# Fitting a nanobody to an XRE family regulator

This site asks a binder to handle two kinds of chemistry at once. Phenylalanine and leucine side chains on the target's helices offer greasy surface to cover, but they lie among charged groups that need water or a polar partner, near a proline-rich loop. The target is a DNA-binding XRE family transcriptional regulator from Rhodobacterales, possibly just one domain of it, and the binder is a nanobody.

Target sequence: MRPDIILTPSDLAHVLKRRRKEFGVRQEELAGLFALSRFTVIAAESGEGDPKLSTVLKLVEALGLRLVAIPNVVADRLVLPDPPPPPPDHVDVDDADWEIGEGPQ

Starting nanobody: QVQLVESGGGLVQAGGSLRLSCAASGSVFSLDVVGWYRQAPGKQRELVAAITSRGRANYADSVKGRFTLSRDNAKNTVYLQMNSLKPEDTAVYYCNVLPYSGYWGQGTQVTVSS

Predicted starting complex, target first:
């Protein structure tokens, strides 16, 4: 698979949200367990803010990611291993989060 | 194929203790984040504790002070020590680990009687 390239806050938000759903964690649980406000998590996943770097680094650690700096010519040629297949009876855990994300709460 | 194996559940009286284990089959347990979840009948699955690769453990308020999460990287195993158990802790407990976050095992039943 190809890596996700993050160039904008919207790119970051998409990656964070997808990764959180893969981990099976609601926004409220992520906030509570990693000492972030609920507003901070919602804003980061909306792509509409400019989150502090310290917030970004907390979120990427919490979701099993890290930031790396790679020259563009190398990044363009990266191929990542495929993720493991989902379990046969996978159940989504987080549909309610989209209804709450209408603004800061 | 990677398999996550939860173990250590059982029946215990209120105030008792249990130690749950989460092990990945094979040698693929170089994981960044391990989360312990529980699901009681008729309720949503909830995250109760998580530990990062750097060893930072965090807990839901409902279990803070009673549950302790630790990891043994040499054995590719994460442990959840559950003390002062209450009837509301009764649930099936699951671990979920990155990079295999979409992969859920069968869990281990914890039953706390009053």
């Amino acid at each position: 698979m190809r890596p996700d390239i993050i160039l904008t806050p919207s790119d970051l938000a998409h990656v964070l949200k997808r990764r959180r759903k893969e981990f099976g964690v609601r926004q409220e649980e992520l906030a509570g367990l990693f000492a972030l406000s609920r507003f901070t998590v919602i804003a980061a996943e909306s792509g509409e803010g400019d989150p502090k770097l310290s917030t970004v680094l907390k979120l990427v650690e919490a979701l099993g990611l890290r930031l790396v700096a790679i020259p563009n010519v190398v990044a363009d040629r990266l191929v990542l291993p495929d993720p493991p297949p989902p379990p046969p009876d996978h159940v989504d855990v987080d549909d309610a989060d989209w209804e709450i994300g209408e603004g800061p709460q | 194929q990677v398999q996550l194996v939860e173990s250590g559940g059982g029946l215990v009286q209120a105030g008792g203790s249990l130690r749950l284990s989460c092990a990945a089959s094979g040698s693929v347990f170089s994981l960044d984040v391990v989360g312990w979840y529980r699901q009681a009948p008729g309720k949503q699955r909830e995250l109760v504790a998580a530990i990062t690769s750097r060893g930072r453990a965090n807990y839901a308020d409902s279990v803070k002070g009673r549950f302790t999460l630790s990891r043994d990287n040499a054995k590719n195993t994460v442990y959840l020590q559950m003390n002062s158990l209450k009837p509301e802790d009764t649930a099936v407990y699951y671990c979920n680990v990155l990079p295999y976050s979409g992969y859920w095992g069968q869990g281990t039943q914890v039953t706390v009687s009053s």

Numbering runs sequentially along each chain, without an antibody scheme. Every structure here is computed, and every effect on binding is a judgment drawn from those models, not a measurement. Each mutant carries one edit to the working design, the best nanobody so far.

## CDR2 and CDR3 across the site

What is the predicted call on N to G at position 58: keep, cut, or indifferent?

Result: Keep; predicted binding improves. In CDR2, the binder's N58 rests against target L33, whereas glycine only grazes L33 and F34. The nanobody repositions: its Y59 forms a backbone-to-backbone hydrogen bond with L33, and its R56 engages F34. Contacts with target G64, V25 and the F23 backbone are lost. Removing the side chain plausibly lets the backbones approach. This mutant becomes the working design.

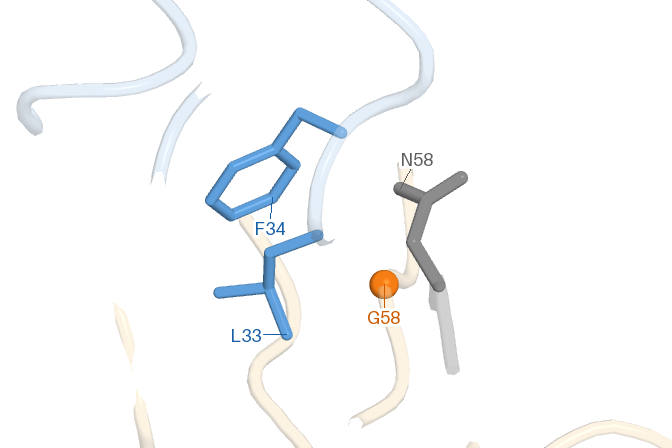
N to G at position 58 beside target L33 and F34, with the old side chain in gray, the new in orange and target residues in blue. Throughout, dashed lines are the polar contacts of just the one model drawn; the text goes by what most predictions agree on, which may be fewer bonds.

Would Y to F at position 100 be a modelled gain or loss for binding?

Result: A loss, in the model. Both rings lie against target P87 from CDR3, although the pose moves. The edit removes only a hydroxyl, so some polarity may be useful here, but the contacts give no clear explanation.

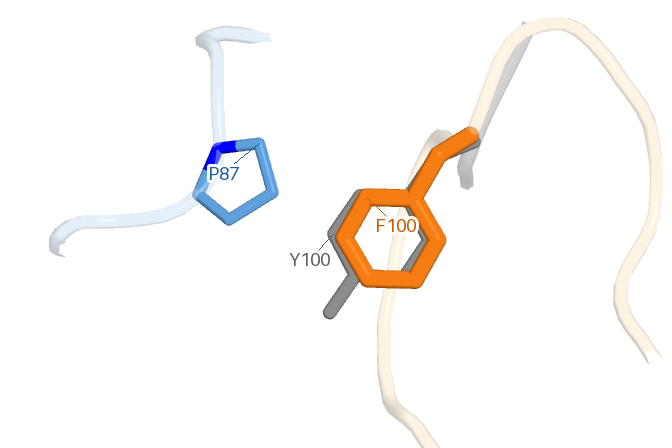
Y to F at position 100, with target P87.

What is predicted to happen to binding when the nanobody carries T to Y at position 52?

Result: Binding probably deteriorates. The binder's T52, in CDR2, nestles against target F34 and E61 and hydrogen-bonds to E61. The mutant cannot be placed reliably. Tyrosine also has a hydroxyl, but its long ring probably cannot fit the same space.

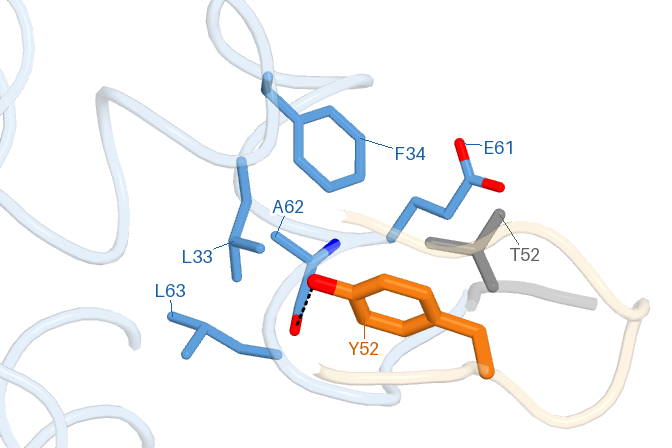
T to Y at position 52, with target L33, F34, E61, A62 and L63.

What does G to V at position 58 do to predicted affinity?

Result: It lowers it. The binder's G58 sits just within reach of target L33 and F34, and valine leaves the model without a dependable pose. Since glycine outperforms both asparagine and valine, room for close approach seems to matter more than extra greasy surface.

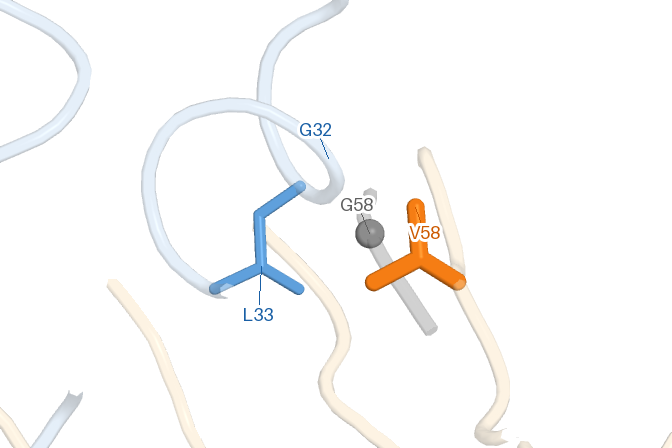
G to V at position 58, with target G32 and L33.

Relative to the working design, would L to V at position 98 be expected to raise or lower binding?

Result: Lower it, most likely. The binder's L98, in CDR3, leans on the ring of target F23. With valine, no convincing complex emerges. Valine is still hydrophobic, but it is shorter and branches next to the backbone, so it may fit the ring less well.

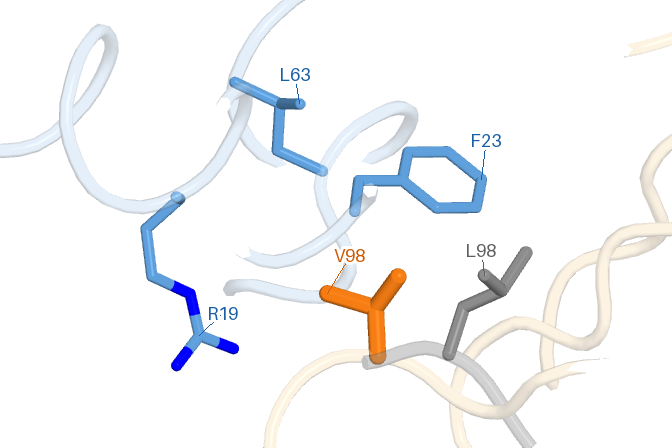
L to V at position 98, with target R19, F23 and L63.

Keep, cut, or indifferent: how does the model judge A to M at position 57?

Result: Cut; computed binding worsens. The binder's A57, in CDR2, only brushes target L33, and methionine merely skims L33 and F34. The pose changes and framework L47 regains target V25. The longer side chain may disturb the loop's seating without finding a pocket.

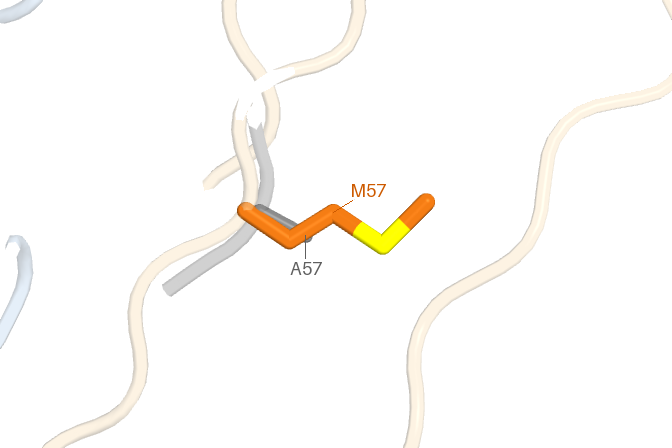
A to M at position 57, with no target residue near enough to draw.

Is T to I at position 52 a predicted gain or loss?

Result: A large predicted loss. The binder's T52 both touches target F34 and bonds to E61, while the isoleucine mutant has no trustworthy pose. Isoleucine keeps the branching but replaces the hydroxyl with a larger hydrocarbon group, probably a poor neighbour for a carboxylate.

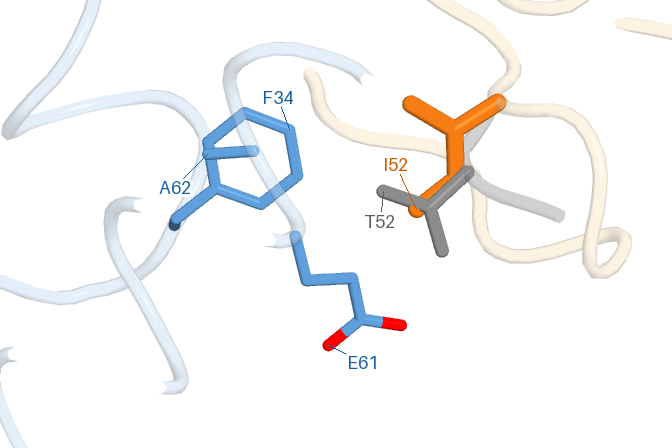
T to I at position 52, with target F34, E61 and A62.

## The charged residues R19 and E61

What happens to modelled binding with S to R at position 101?

Result: It probably stays level. In the working design, S101 of CDR3 has no lasting contact with the target. Arginine reaches target P84, and as the pose adjusts, binder Y103 meets P88. However, the new positive charge lies near target R19, and repulsion may cancel the added packing. S101 stays.

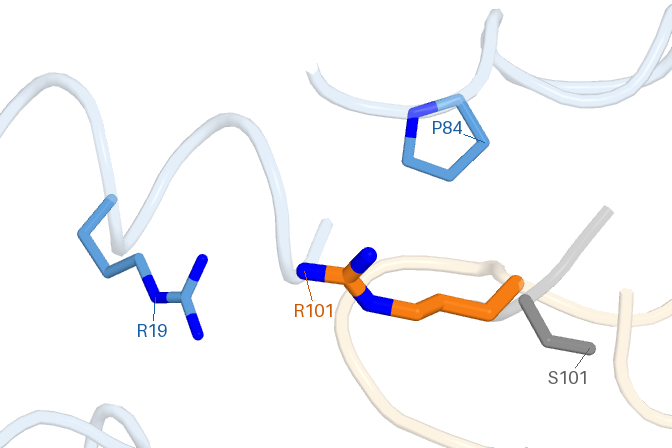
S to R at position 101, with target R19 and P84.

How does R to T at position 56 affect computed affinity?

Result: It raises it. The binder's R56, in CDR2, lies against target F34 and E61 and hydrogen-bonds to the F34 backbone and to target K58. Threonine trades all this for a hydrogen bond to E61. The pose shifts, and binder R54 gains a salt bridge to E61. A short polar residue may let the loop gather around that carboxylate. The working design now has T56 and G58.

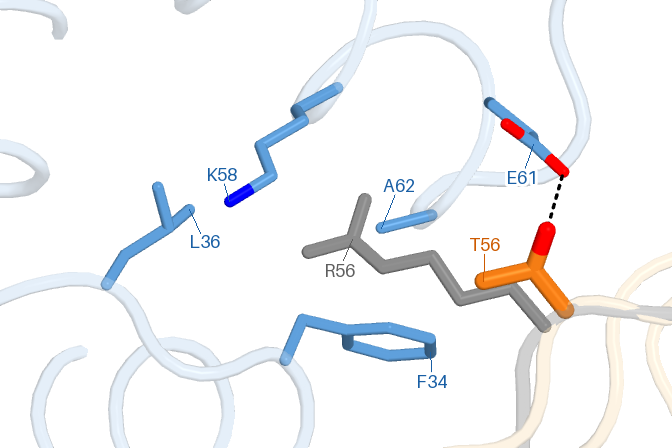
R to T at position 56, with target F34, L36, K58, E61 and A62.

Would R to L at position 54 be expected to raise or lower binding?

Result: Neither; it would likely leave binding unchanged. Leucine keeps this CDR2 position in contact with target E61 but cannot form the salt bridge. That charge pair therefore seems dispensable, and is unlikely to explain the previous gain by itself. R54 stays.

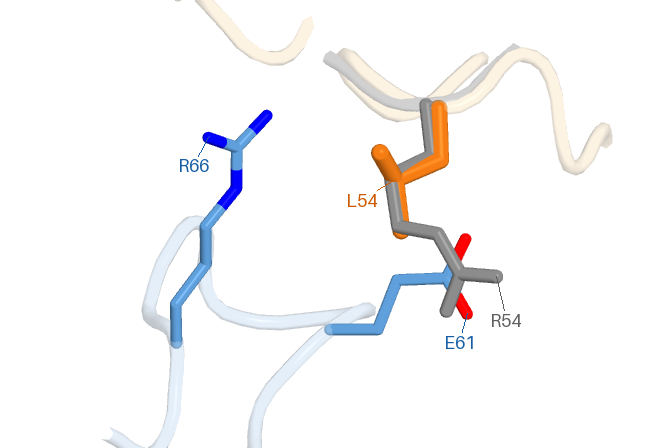
R to L at position 54, with target E61 and R66.

## Around the F23 and F34 rings

What is the computed verdict on L to I at position 98: keep, cut, or indifferent?

Result: Cut; predicted binding worsens sharply. Isoleucine contacts target F23 just as leucine does, but the binder's neighbouring P99 loses target E22. The two side chains are isomers, which points to shape: branching beside the backbone may distort this stretch of CDR3.

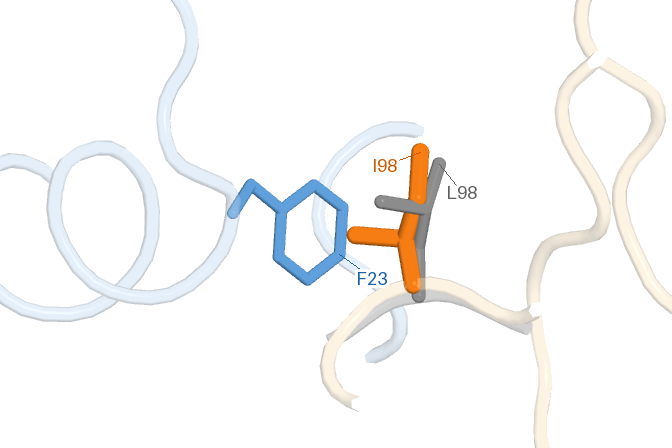
L to I at position 98, with target F23.

Would T to K at position 52 be a gain or a loss in the prediction?

Result: A heavy predicted loss. Lysine might seem a natural partner for target E61, yet threonine's contacts with E61 and F34 give way to a complex the model cannot place with confidence. Tyrosine, isoleucine and lysine are all larger than threonine, suggesting a tight space suited to a compact hydrogen-bond donor.

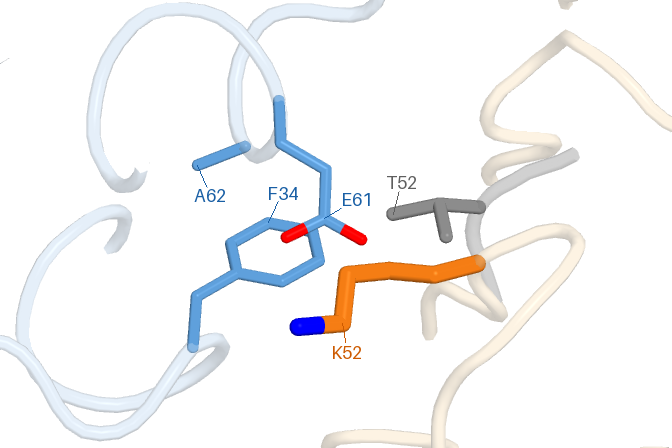
T to K at position 52, with target F34, E61 and A62.

What is expected to happen to binding with L to F at position 98?

Result: It probably deteriorates greatly. Phenylalanine still meets target F23, but the pose moves and binder P99 comes away from target R19, E22 and F23. Binder L47 picks up target V25, evidently without compensating. Smaller, rebranched and larger side chains all trail leucine, whose shape seems to seat P99 as well as itself.

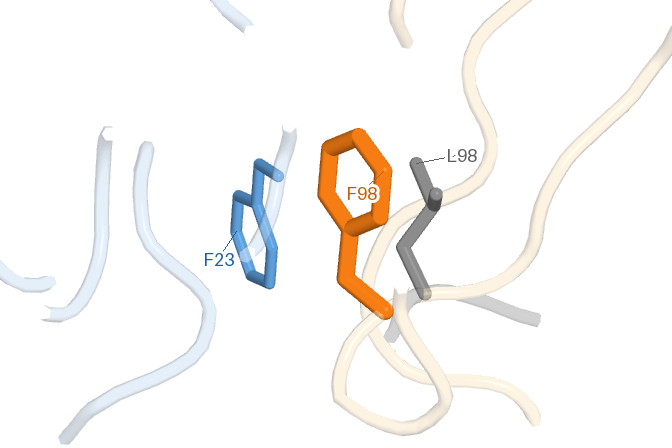
L to F at position 98, with target F23.

What does A to F at position 57 do to modelled affinity?

Result: It lowers it substantially. Alanine now grazes target F34, and the new ring hardly reaches L33. The nanobody shifts, recovering its starting framework contacts with target F23, V25 and R26. It loses the backbone bond from its Y59 to L33 and the contact of its P99 with F23. As with methionine, bulk appears to unseat CDR2 while burying little.

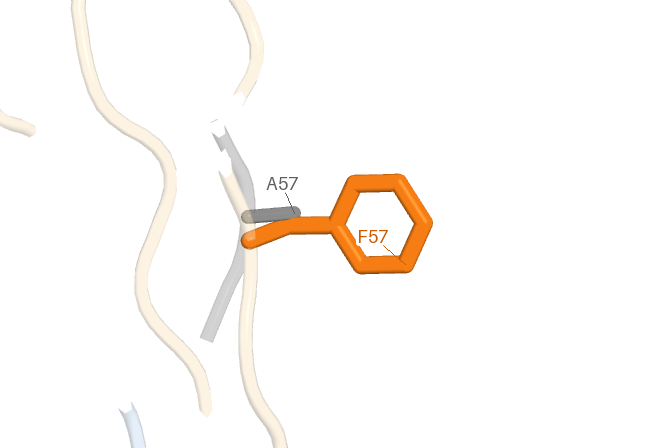
A to F at position 57, with no target residue close enough to show.

## CDR3 and the proline-rich loop

Against the working design, should Y to S at position 100 raise or lower predicted binding?

Result: Raise it, most likely. Serine gives up tyrosine's packing against target P87 and only lightly touches P87 and D89. Meanwhile, the binder's framework W104 settles against D89. Removing the ring may give the target loop room to reach W104. S100 joins the working design.

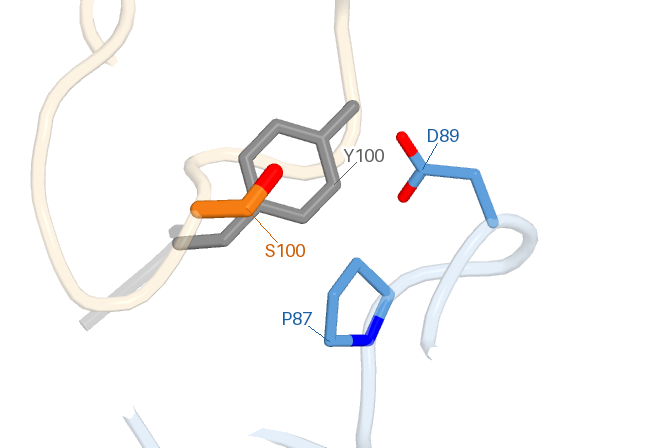
Y to S at position 100, with target P87 and D89.

Does the model say keep, cut, or indifferent for S to K at position 100?

Result: Cut; predicted binding worsens. Lysine forms no salt bridge with target D89, and serine's light contacts with P87 and D89 are replaced by a glancing one with F23. Binder W104 loses both its packing and its hydrogen bond to D89. A small polar side chain seems to accommodate this loop best.

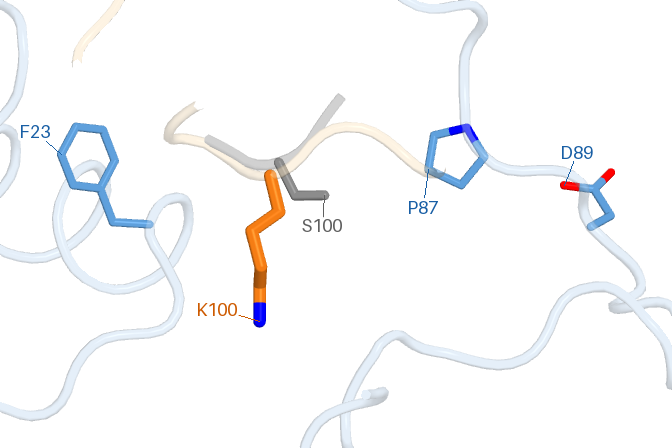
S to K at position 100, with target F23, P87 and D89.

## The assembled interface

The best design carries R to T at position 56, N to G at position 58 and Y to S at position 100. Its predicted binding is far better than that of the starting nanobody, although the modelled interface is only moderately confident.

Final nanobody: QVQLVESGGGLVQAGGSLRLSCAASGSVFSLDVVGWYRQAPGKQRELVAAITSRGTAGYADSVKGRFTLSRDNAKNTVYLQMNSLKPEDTAVYYCNVLPSSGYWGQGTQVTVSS

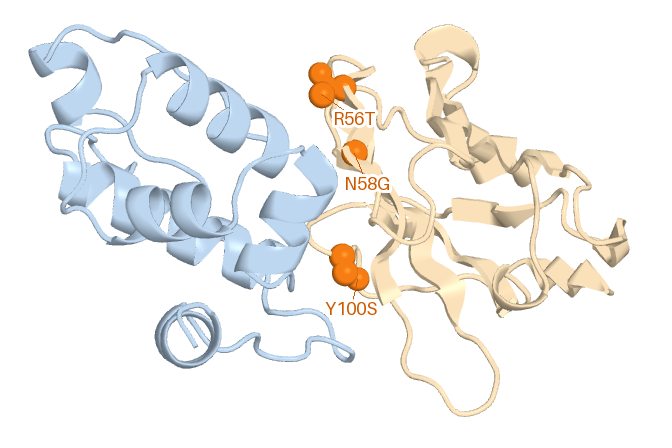
The whole final complex, with the target in pale blue, the binder in pale orange and side chains that differ from the start as orange spheres.

## What the predictions favor against this target

Around target F34 and E61, the predictions favor compact hydroxyl groups: threonine at binder positions 52 and 56, each bonding to E61. Position 54 accepts arginine or leucine. Beside target L33, they favor alanine at 57 and glycine at 58, which appear to leave room for the backbone bond from binder Y59. Binder L47 and K64 also hold this edge, at target L33 and G32, though neither is varied here.

At target F23, the models prefer leucine at binder position 98, with binder V33 also on the ring and P99 lying across target R19, E22 and F23. By the proline-rich loop, they prefer serine at 100, with binder W104 against target D89.

The predictions argue against larger side chains at binder positions 52, 57 and 58, and against swapping L98 even for a similar hydrophobic residue. Added positive charge brings no computed benefit at 52, 100 or 101. Overall, this target appears to want small side chains that let the surfaces meet, together with a precisely shaped hydrophobic contact on F23.